# Editing a minibinder against a RelE/ParE family toxin

The target is a type II toxin-antitoxin system RelE/ParE family toxin from a Clostridiaceae bacterium.

Target sequence: MNTKQALEELAKHLQKHHKFYFDPDFQEELVQLLADLTGHEHKFFALLEKQFAFVASLNRQVNLADSNEILKHGDNPPIYSLHLQQNNFNIRFLMCFSEEGIPCFLCAFYERSGKRKTDYTKRAETAKERFLRRKEPQSWNFKTEKR

Starting binder sequence: SVEEIERRILKLHKILVQLMKEKGVSEEEIEKFKKEFDEKYAEAKRKGKLEEFRIEQFAKMQEQLEELLEEPPEEKKKKAKKKKKR

Co-folded model of the target and the binder:
């Protein structure tokens, strides 16, 4: 995909799930990650929609599949790590459900190993901060409004 | 951190420049855009307003994308004229 096509496709996926909350920094992180996925965008979007569709079907019932996990036991609300992984990339989304059961997407980043290992404690703290700062009706969406 | 904010700003700028290239914007206009970016980035850094500048760059990227998501120019011009008659 070229840059234009990749960003258009991202916008379509976010608009499809307009009832979710996407933190403004989560949205920017998606753009940053997508720019680095040259040649693997189609697989990323397939995994993205799989996770979005799965989360949409859960309706607050969060015993996410084996490929997803609760990062910190005792968080309120619990923060989940969704896995977007294949041979060429390993991406995580941090998300939770609001009191009303709205899926809230808070952080997106590469999972790293070795010396560049991801600091999940810091990432989870960032996600909690972003969740607490959210304000109704604060949904960042690409502006593709048409009458 | 400041370093992470700056990394995000620079990557957003690269994305914006790439979008301009894909739209066929002239090299002269792209160079003017880069020069304006350098000046505003330096000002934002001096004033301690890098977070606001990052958000502004992201908003610029979204505006460009919104323009690209519209229909082909000939069809949109025709539809726009019909819309005005409403």
């Amino acid at each position: 995909m070229n840059t234009k096509q990749a960003l258009e496709e991202l916008a379509k996926h976010l608009q499809k799930h307009h009832k979710f909350y996407f933190d403004p920094d989560f949205q920017e992180e998606l753009v940053q990650l997508l720019a680095d996925l040259t040649g693997h965008e189609h697989k990323f979007f397939a995994l993205l929609e799989k996770q979005f569709a799965f989360v949409a079907s859960l309706n607050r019932q969060v015993n996410l599949a084996d490929s997803n996990e609760i990062l910190k036991h005792g968080d309120n609300p619990p923060i989940y790590s969704l896995h977007l992984q294949q041979n060429n990339f390993n991406i995580r989304f941090l998300m939770c459900f609001s009191e009303e059961g709205i899926p809230c997407f808070l952080c997106a980043f590469y999972e790293r190993s070795g010396k560049r290992k991801t600091d999940y404690t810091k990432r989870a703290e960032t996600a909690k901060e972003r969740f607490l700062r959210r304000k109704e009706p604060q949904s960042w969406n690409f502006k593709t409004e048409k009458r | 951190s400041v370093e992470e904010i700056e990394r995000r700003i620079l990557k957003l700028h690269k994305i914006l420049v790439q979008l301009m290239k894909e739209k066929g914007v002239s090299e002269e206009e792209i160079e003017k855009f880069k020069k304006e970016f350098d000046e505003k980035y330096a000002e934002a850094k001096r004033k301690g307003k890098l977070e606001e500048f990052r958000i502004e760059q992201f908003a610029k990227m979204q505006e460009q994308l919104e323009e690209l998501l519209e229909e082909p120019p000939e069809e949109k011009k025709k539809k726009a004229k019909k819309k005005k008659k409403r």

All structures and outcomes here are computational predictions, untested by experiment.

## 1. I15→A + L19→F + E66→K

The candidate carrying I15→A + L19→F + E66→K ranked far lower than the starting design, which remained the incumbent. In the binder's first helix, I15 had rested against target A35, and L19 against target T3, K4 and L7. E66, in the third helix, had only grazed the target. The candidate could not be placed reliably, and no single edit could be blamed.

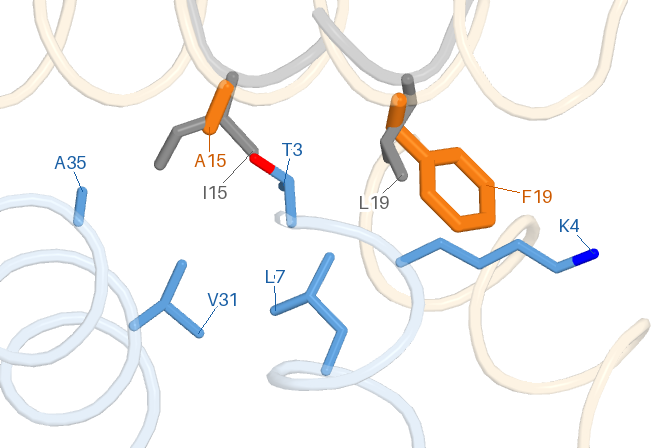
L19→F and I15→A near target T3, K4, L7, V31 and A35, with old side chains gray, new ones orange and target residues blue. Each close-up shows one of several predicted models, with close polar atoms joined by dashes; only those that persist from model to model count as bonds in the text.

## 2. L68→Y

On its own, L68→Y was inferior by the score. The leucine, in the binder's third helix, had lain against target K4, whereas the tyrosine found no lasting contact. The larger ring may have been hard to seat among the neighbors it had in this design.

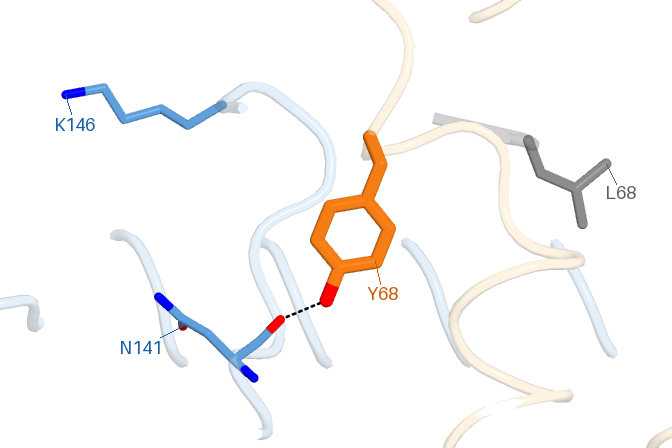
L68→Y near target N141 and K146, with the old binder laid onto the new pose.

## 3. R8→E + E22→Q + L69→E

R8→E + E22→Q + L69→E ranked far below the incumbent. Binder R8 had formed salt bridges with target D25 and E29, E22 had hydrogen-bonded to the backbone of target T3 and K4, and L69 had touched target A11. No dependable pose emerged. Putting an acid beside acids at position 8 was one plausible cause among the three.

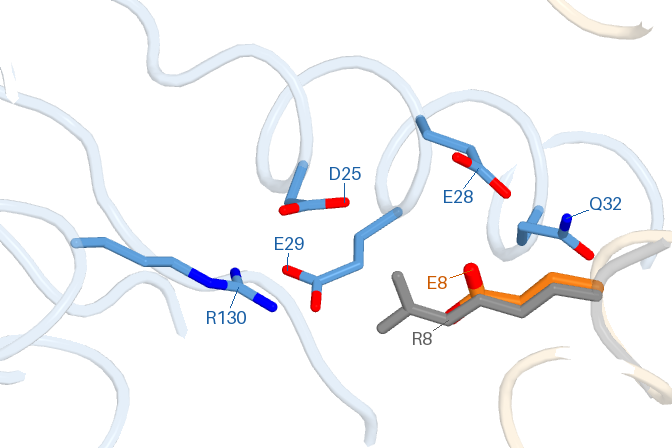
R8→E laid onto the earlier pose, with target D25, E28, E29, Q32 and R130.

## 4. L12→F + R54→K + L68→I

By the score, L12→F + R54→K + L68→I was greatly inferior. Binder L12 and R54 had converged on target E28 from the first and third helices, with R54 also pairing with target D25. Each edit kept its residue's broad chemistry but altered its shape, and together they left the binder's placement uncertain.

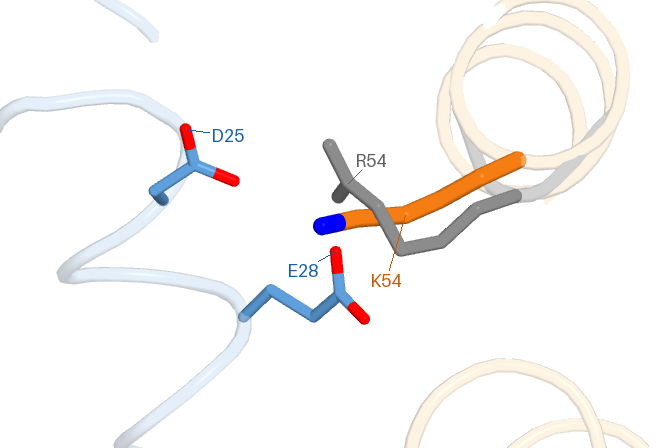
R54→K laid onto the earlier pose, with target D25 and E28.

## 5. R8→M + E22→K + L69→A

The combination R8→M + E22→K + L69→A also ranked much lower. Methionine removed the charge facing target D25 and E29, lysine could not accept hydrogen bonds from the target backbone as glutamate had, and alanine shortened the reach toward target A11. Any of these might explain why no convincing pose was found.

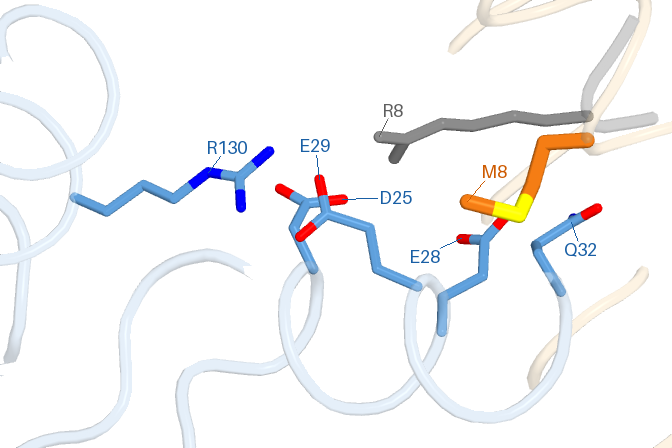
R8→M laid onto the earlier pose, with target D25, E28, E29, Q32 and R130.

## 6. K11→N

With K11→N, the candidate ranked lower. The first-helix lysine had lain along target Q32 and formed a salt bridge with target D36. Asparagine hydrogen-bonded to Q32, and binder R7 took over the bridge, but packing against target E28, W140 and F142 was lost elsewhere. The long lysine may have helped seat the whole binder.

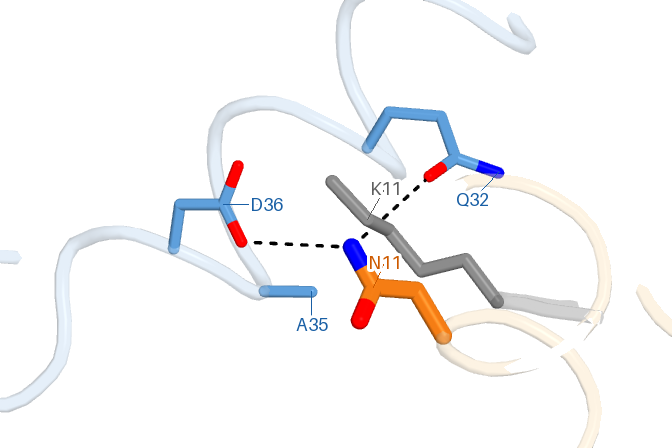
K11→N with target Q32, A35 and D36.

## 7. R54→K

Tried alone, R54→K proved inferior by the score. Lysine kept the salt bridges to target D25 and E28, so the contacts explained little, although binder E51 now sat near the like-charged D25. Arginine's broad, forked tip may suit this pair of acids better.

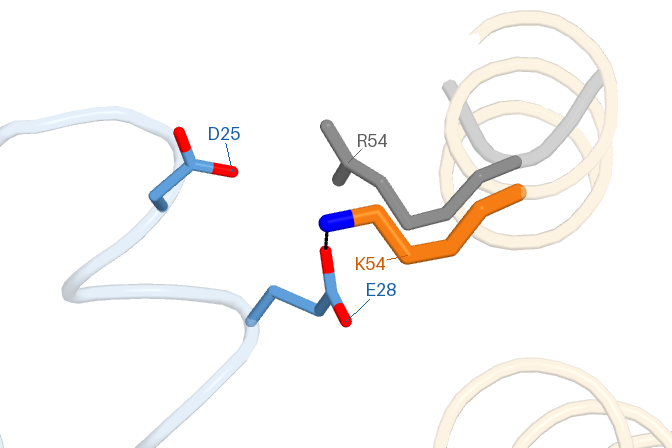
R54→K with target D25 and E28.

## 8. Q62→N

Q62→N ranked below the incumbent. Shortening this third-helix amide by one carbon exchanged its contact with the target's loop residue W140 for one with F142. Glutamine's extra reach appeared to matter.

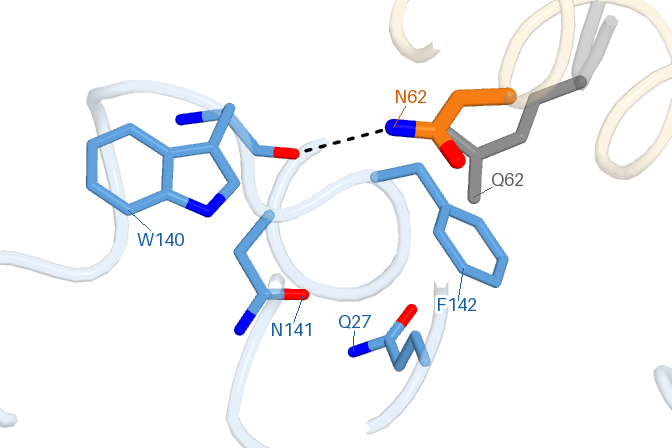
Q62→N with target Q27, W140, N141 and F142.

## 9. R8→Y

The single edit R8→Y was far inferior by the score. Besides its salt bridges, the arginine had lain against target Q32 and hydrogen-bonded to its backbone. Tyrosine gave no trustworthy pose, just as in both candidates that had replaced R8 before. This suggested that the acidic patch needed a long, positive side chain, despite the nearby target R130.

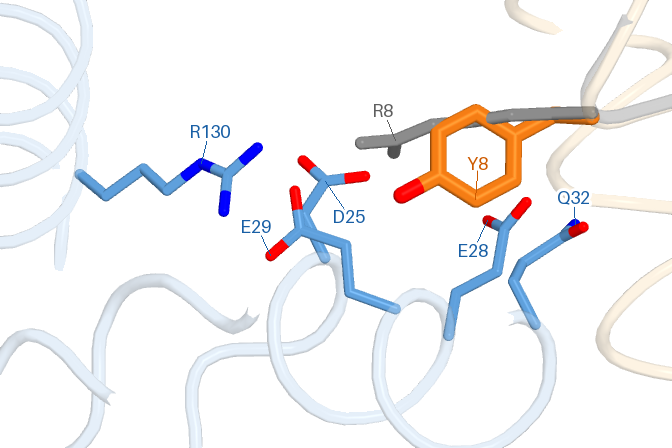
R8→Y laid onto the earlier pose, with target D25, E28, E29, Q32 and R130.

## 10. K23→T

K23→T ranked higher, and this candidate became the incumbent. The lysine, in the binder's first helix, had made no persistent contact, whereas threonine settled against target K4. A small neutral residue probably fitted there more easily, and it removed a positive charge from the vicinity of another.

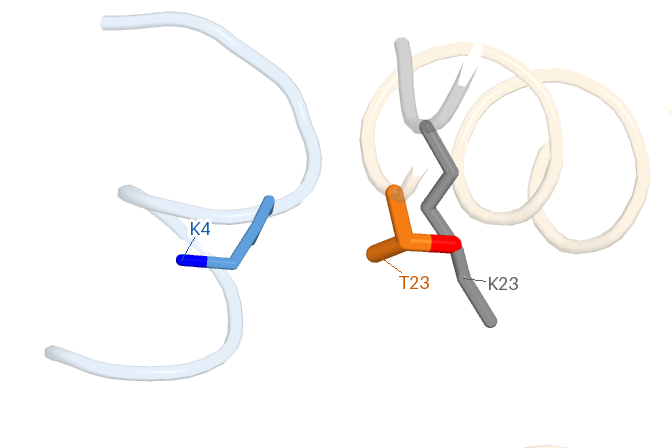
K23→T with target K4.

## 11. E56→K + F58→Y + Q62→S

Against the new incumbent, E56→K + F58→Y + Q62→S ranked lower. Binder F58 had covered target Q27, E28 and V31, while Q62 had hydrogen-bonded to target Q27 and touched F142. The binder now adopted a different pose, with its tyrosine on target Q32 and A35 and its serine bonded to target E28. Position 56 stayed clear of the interface, so the other two edits were the likelier causes.

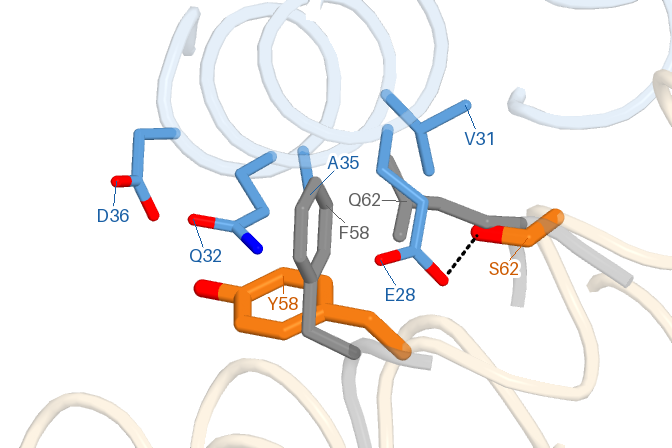
F58→Y and Q62→S with target E28, V31, Q32, A35 and D36, the old binder laid onto the new pose.

## 12. L12→R + E52→R + R54→H

L12→R + E52→R + R54→H came out inferior by the score. Binder R12 added a salt bridge to target E28, but H54 lost hold of both D25 and E28, and position 52 made no stable contact before or after. Binder L61's predecessor aside, packing shifted too: M61 left target V31 and L65 left target L7. One new bridge apparently could not offset these losses.

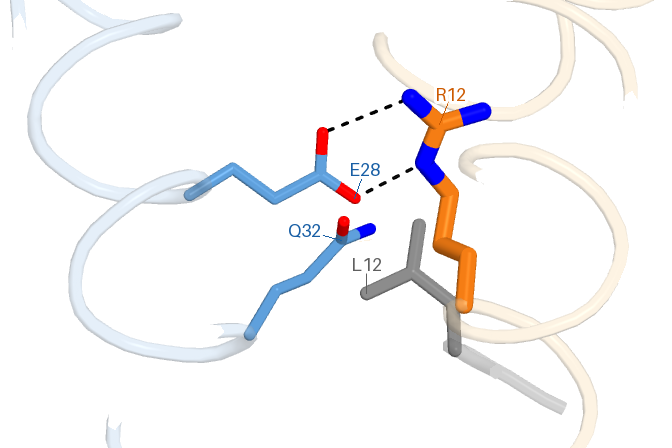
L12→R with target E28 and Q32.

## 13. T23→M + K49→A + K76→R

The candidate with T23→M + K49→A + K76→R ranked lower. Methionine only brushed target K4, where threonine had packed, and binder L68 and L69 shifted their contacts. Positions 49, in a loop, and 76, in the fourth helix, had no regular target partner in either design. That pointed toward position 23 without isolating it.

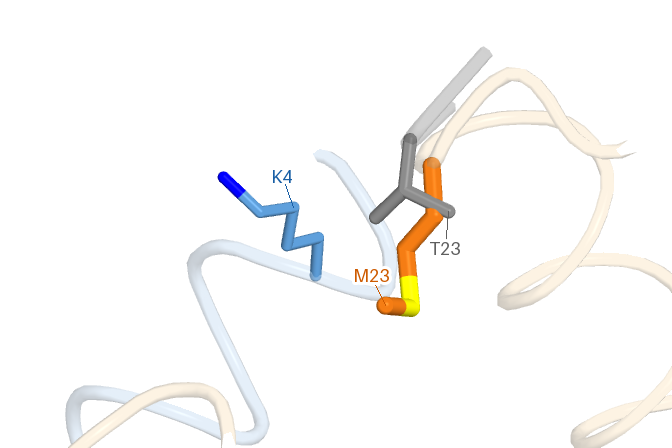
T23→M with target K4.

## 14. Q62→Y

Q62→Y was far inferior by the score. Tyrosine lay against target W140, N141 and F142 and hydrogen-bonded to the F142 backbone, but gave up glutamine's bond to target Q27. The contacts alone did not account for so large a drop; the ring may have been too bulky for this site.

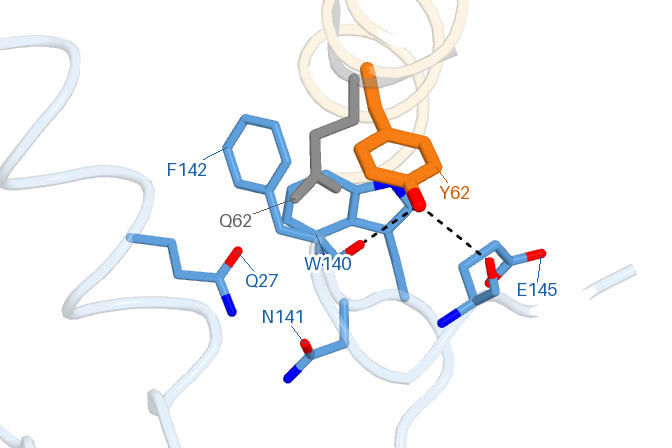
Q62→Y with target Q27, W140, N141, F142 and E145.

## 15. L12→A

Trimming the binder with L12→A made it rank far lower. Leucine had packed against target E28, whereas alanine scarcely reached target Q32. Binder R8 also lost the salt bridge it made with E28 in the incumbent. Leucine's size and shape may therefore have supported the neighboring charge pair.

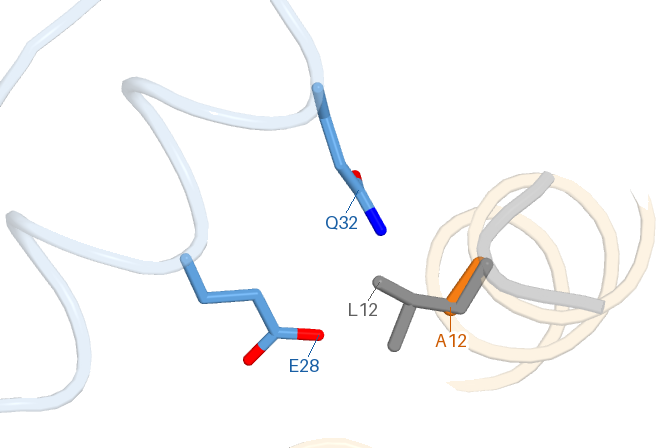
L12→A with target E28 and Q32.

## 16. E22→Y

E22→Y ranked far beneath the incumbent. Glutamate had nestled against target N2 and T3 and accepted hydrogen bonds from the backbone of T3 and K4. With tyrosine, no credible pose remained. The carboxylate probably capped the start of that target helix, where exposed backbone NH groups favor a negative partner.

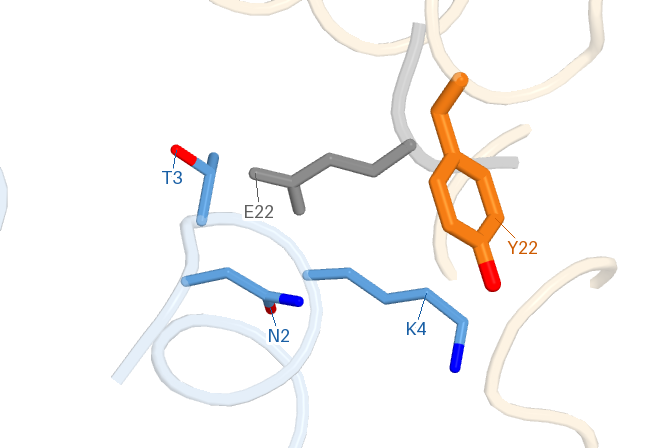
E22→Y laid onto the earlier pose, with target N2, T3 and K4.

## 17. L19→F + M61→L + L68→Y

L19→F + M61→L + L68→Y was superior by the score and replaced the incumbent. Binder F19 touched target K4 and L7, where leucine had touched only K4 in the preceding incumbent. Position 61 moved from target V31 to L7, and Y68 kept the contact with K4. The three may have packed jointly around this helix, though none could be credited separately. Both L19→F and L68→Y had appeared in lower-ranking candidates, so their surroundings seemed to matter.

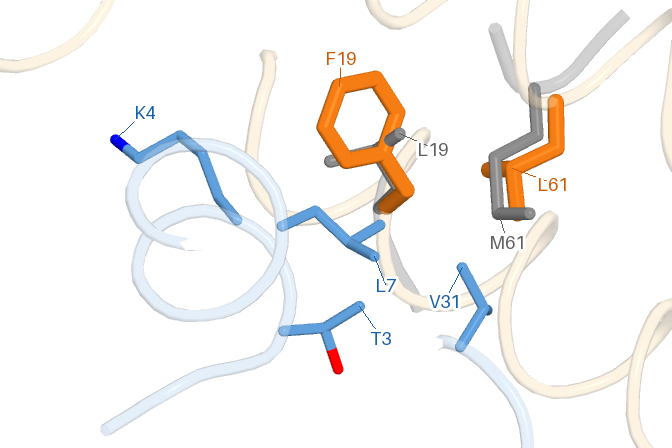
L19→F and M61→L with target T3, K4, L7 and V31.

## What the predictions favor

The best design carried L19→F + K23→T + M61→L + L68→Y. It ranked far higher than the start, with a confidently predicted interface.

Its sequence: SVEEIERRILKLHKILVQFMKETGVSEEEIEKFKKEFDEKYAEAKRKGKLEEFRIEQFAKLQEQLEEYLEEPPEEKKKKAKKKKKR

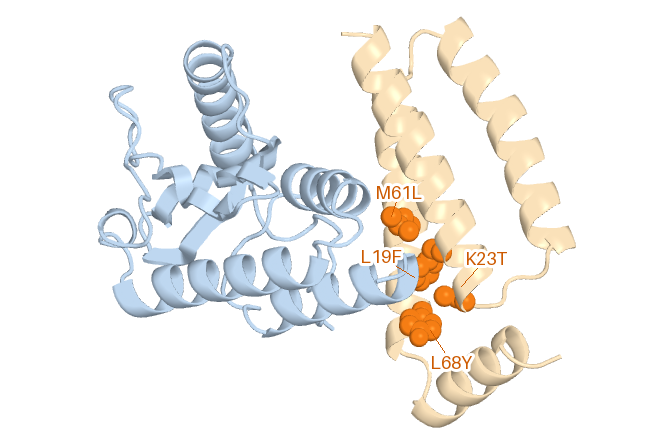
The whole final complex, with the target pale blue, the binder pale orange and side chains that differ from the start as orange spheres.

The predictions favor long, positive side chains facing the target's acids: binder R8 and R54 at target D25 and E28, and binder K11 at target D36. Nonpolar packing accompanies these, with binder L12 on target E28, I15 on target V31 and A35, and F58 on target Q27, E28 and V31.

At the target's first helix, they favor binder E22 as a backbone cap and a small neutral T23 beside target K4. Binder F19, L61, L65 and Y68 together cover target K4 and L7. Binder Q62 links target Q27 to the W140 and F142 loop, and every shorter or bulkier replacement tried came with a lower rank.

The changes to avoid are replacing binder R8 or E22, shrinking L12 or K11, and putting a tyrosine at position 62. Even lysine for R54 carried a predicted cost, so matching the target's charge appears to work best when the side chain's shape matches too.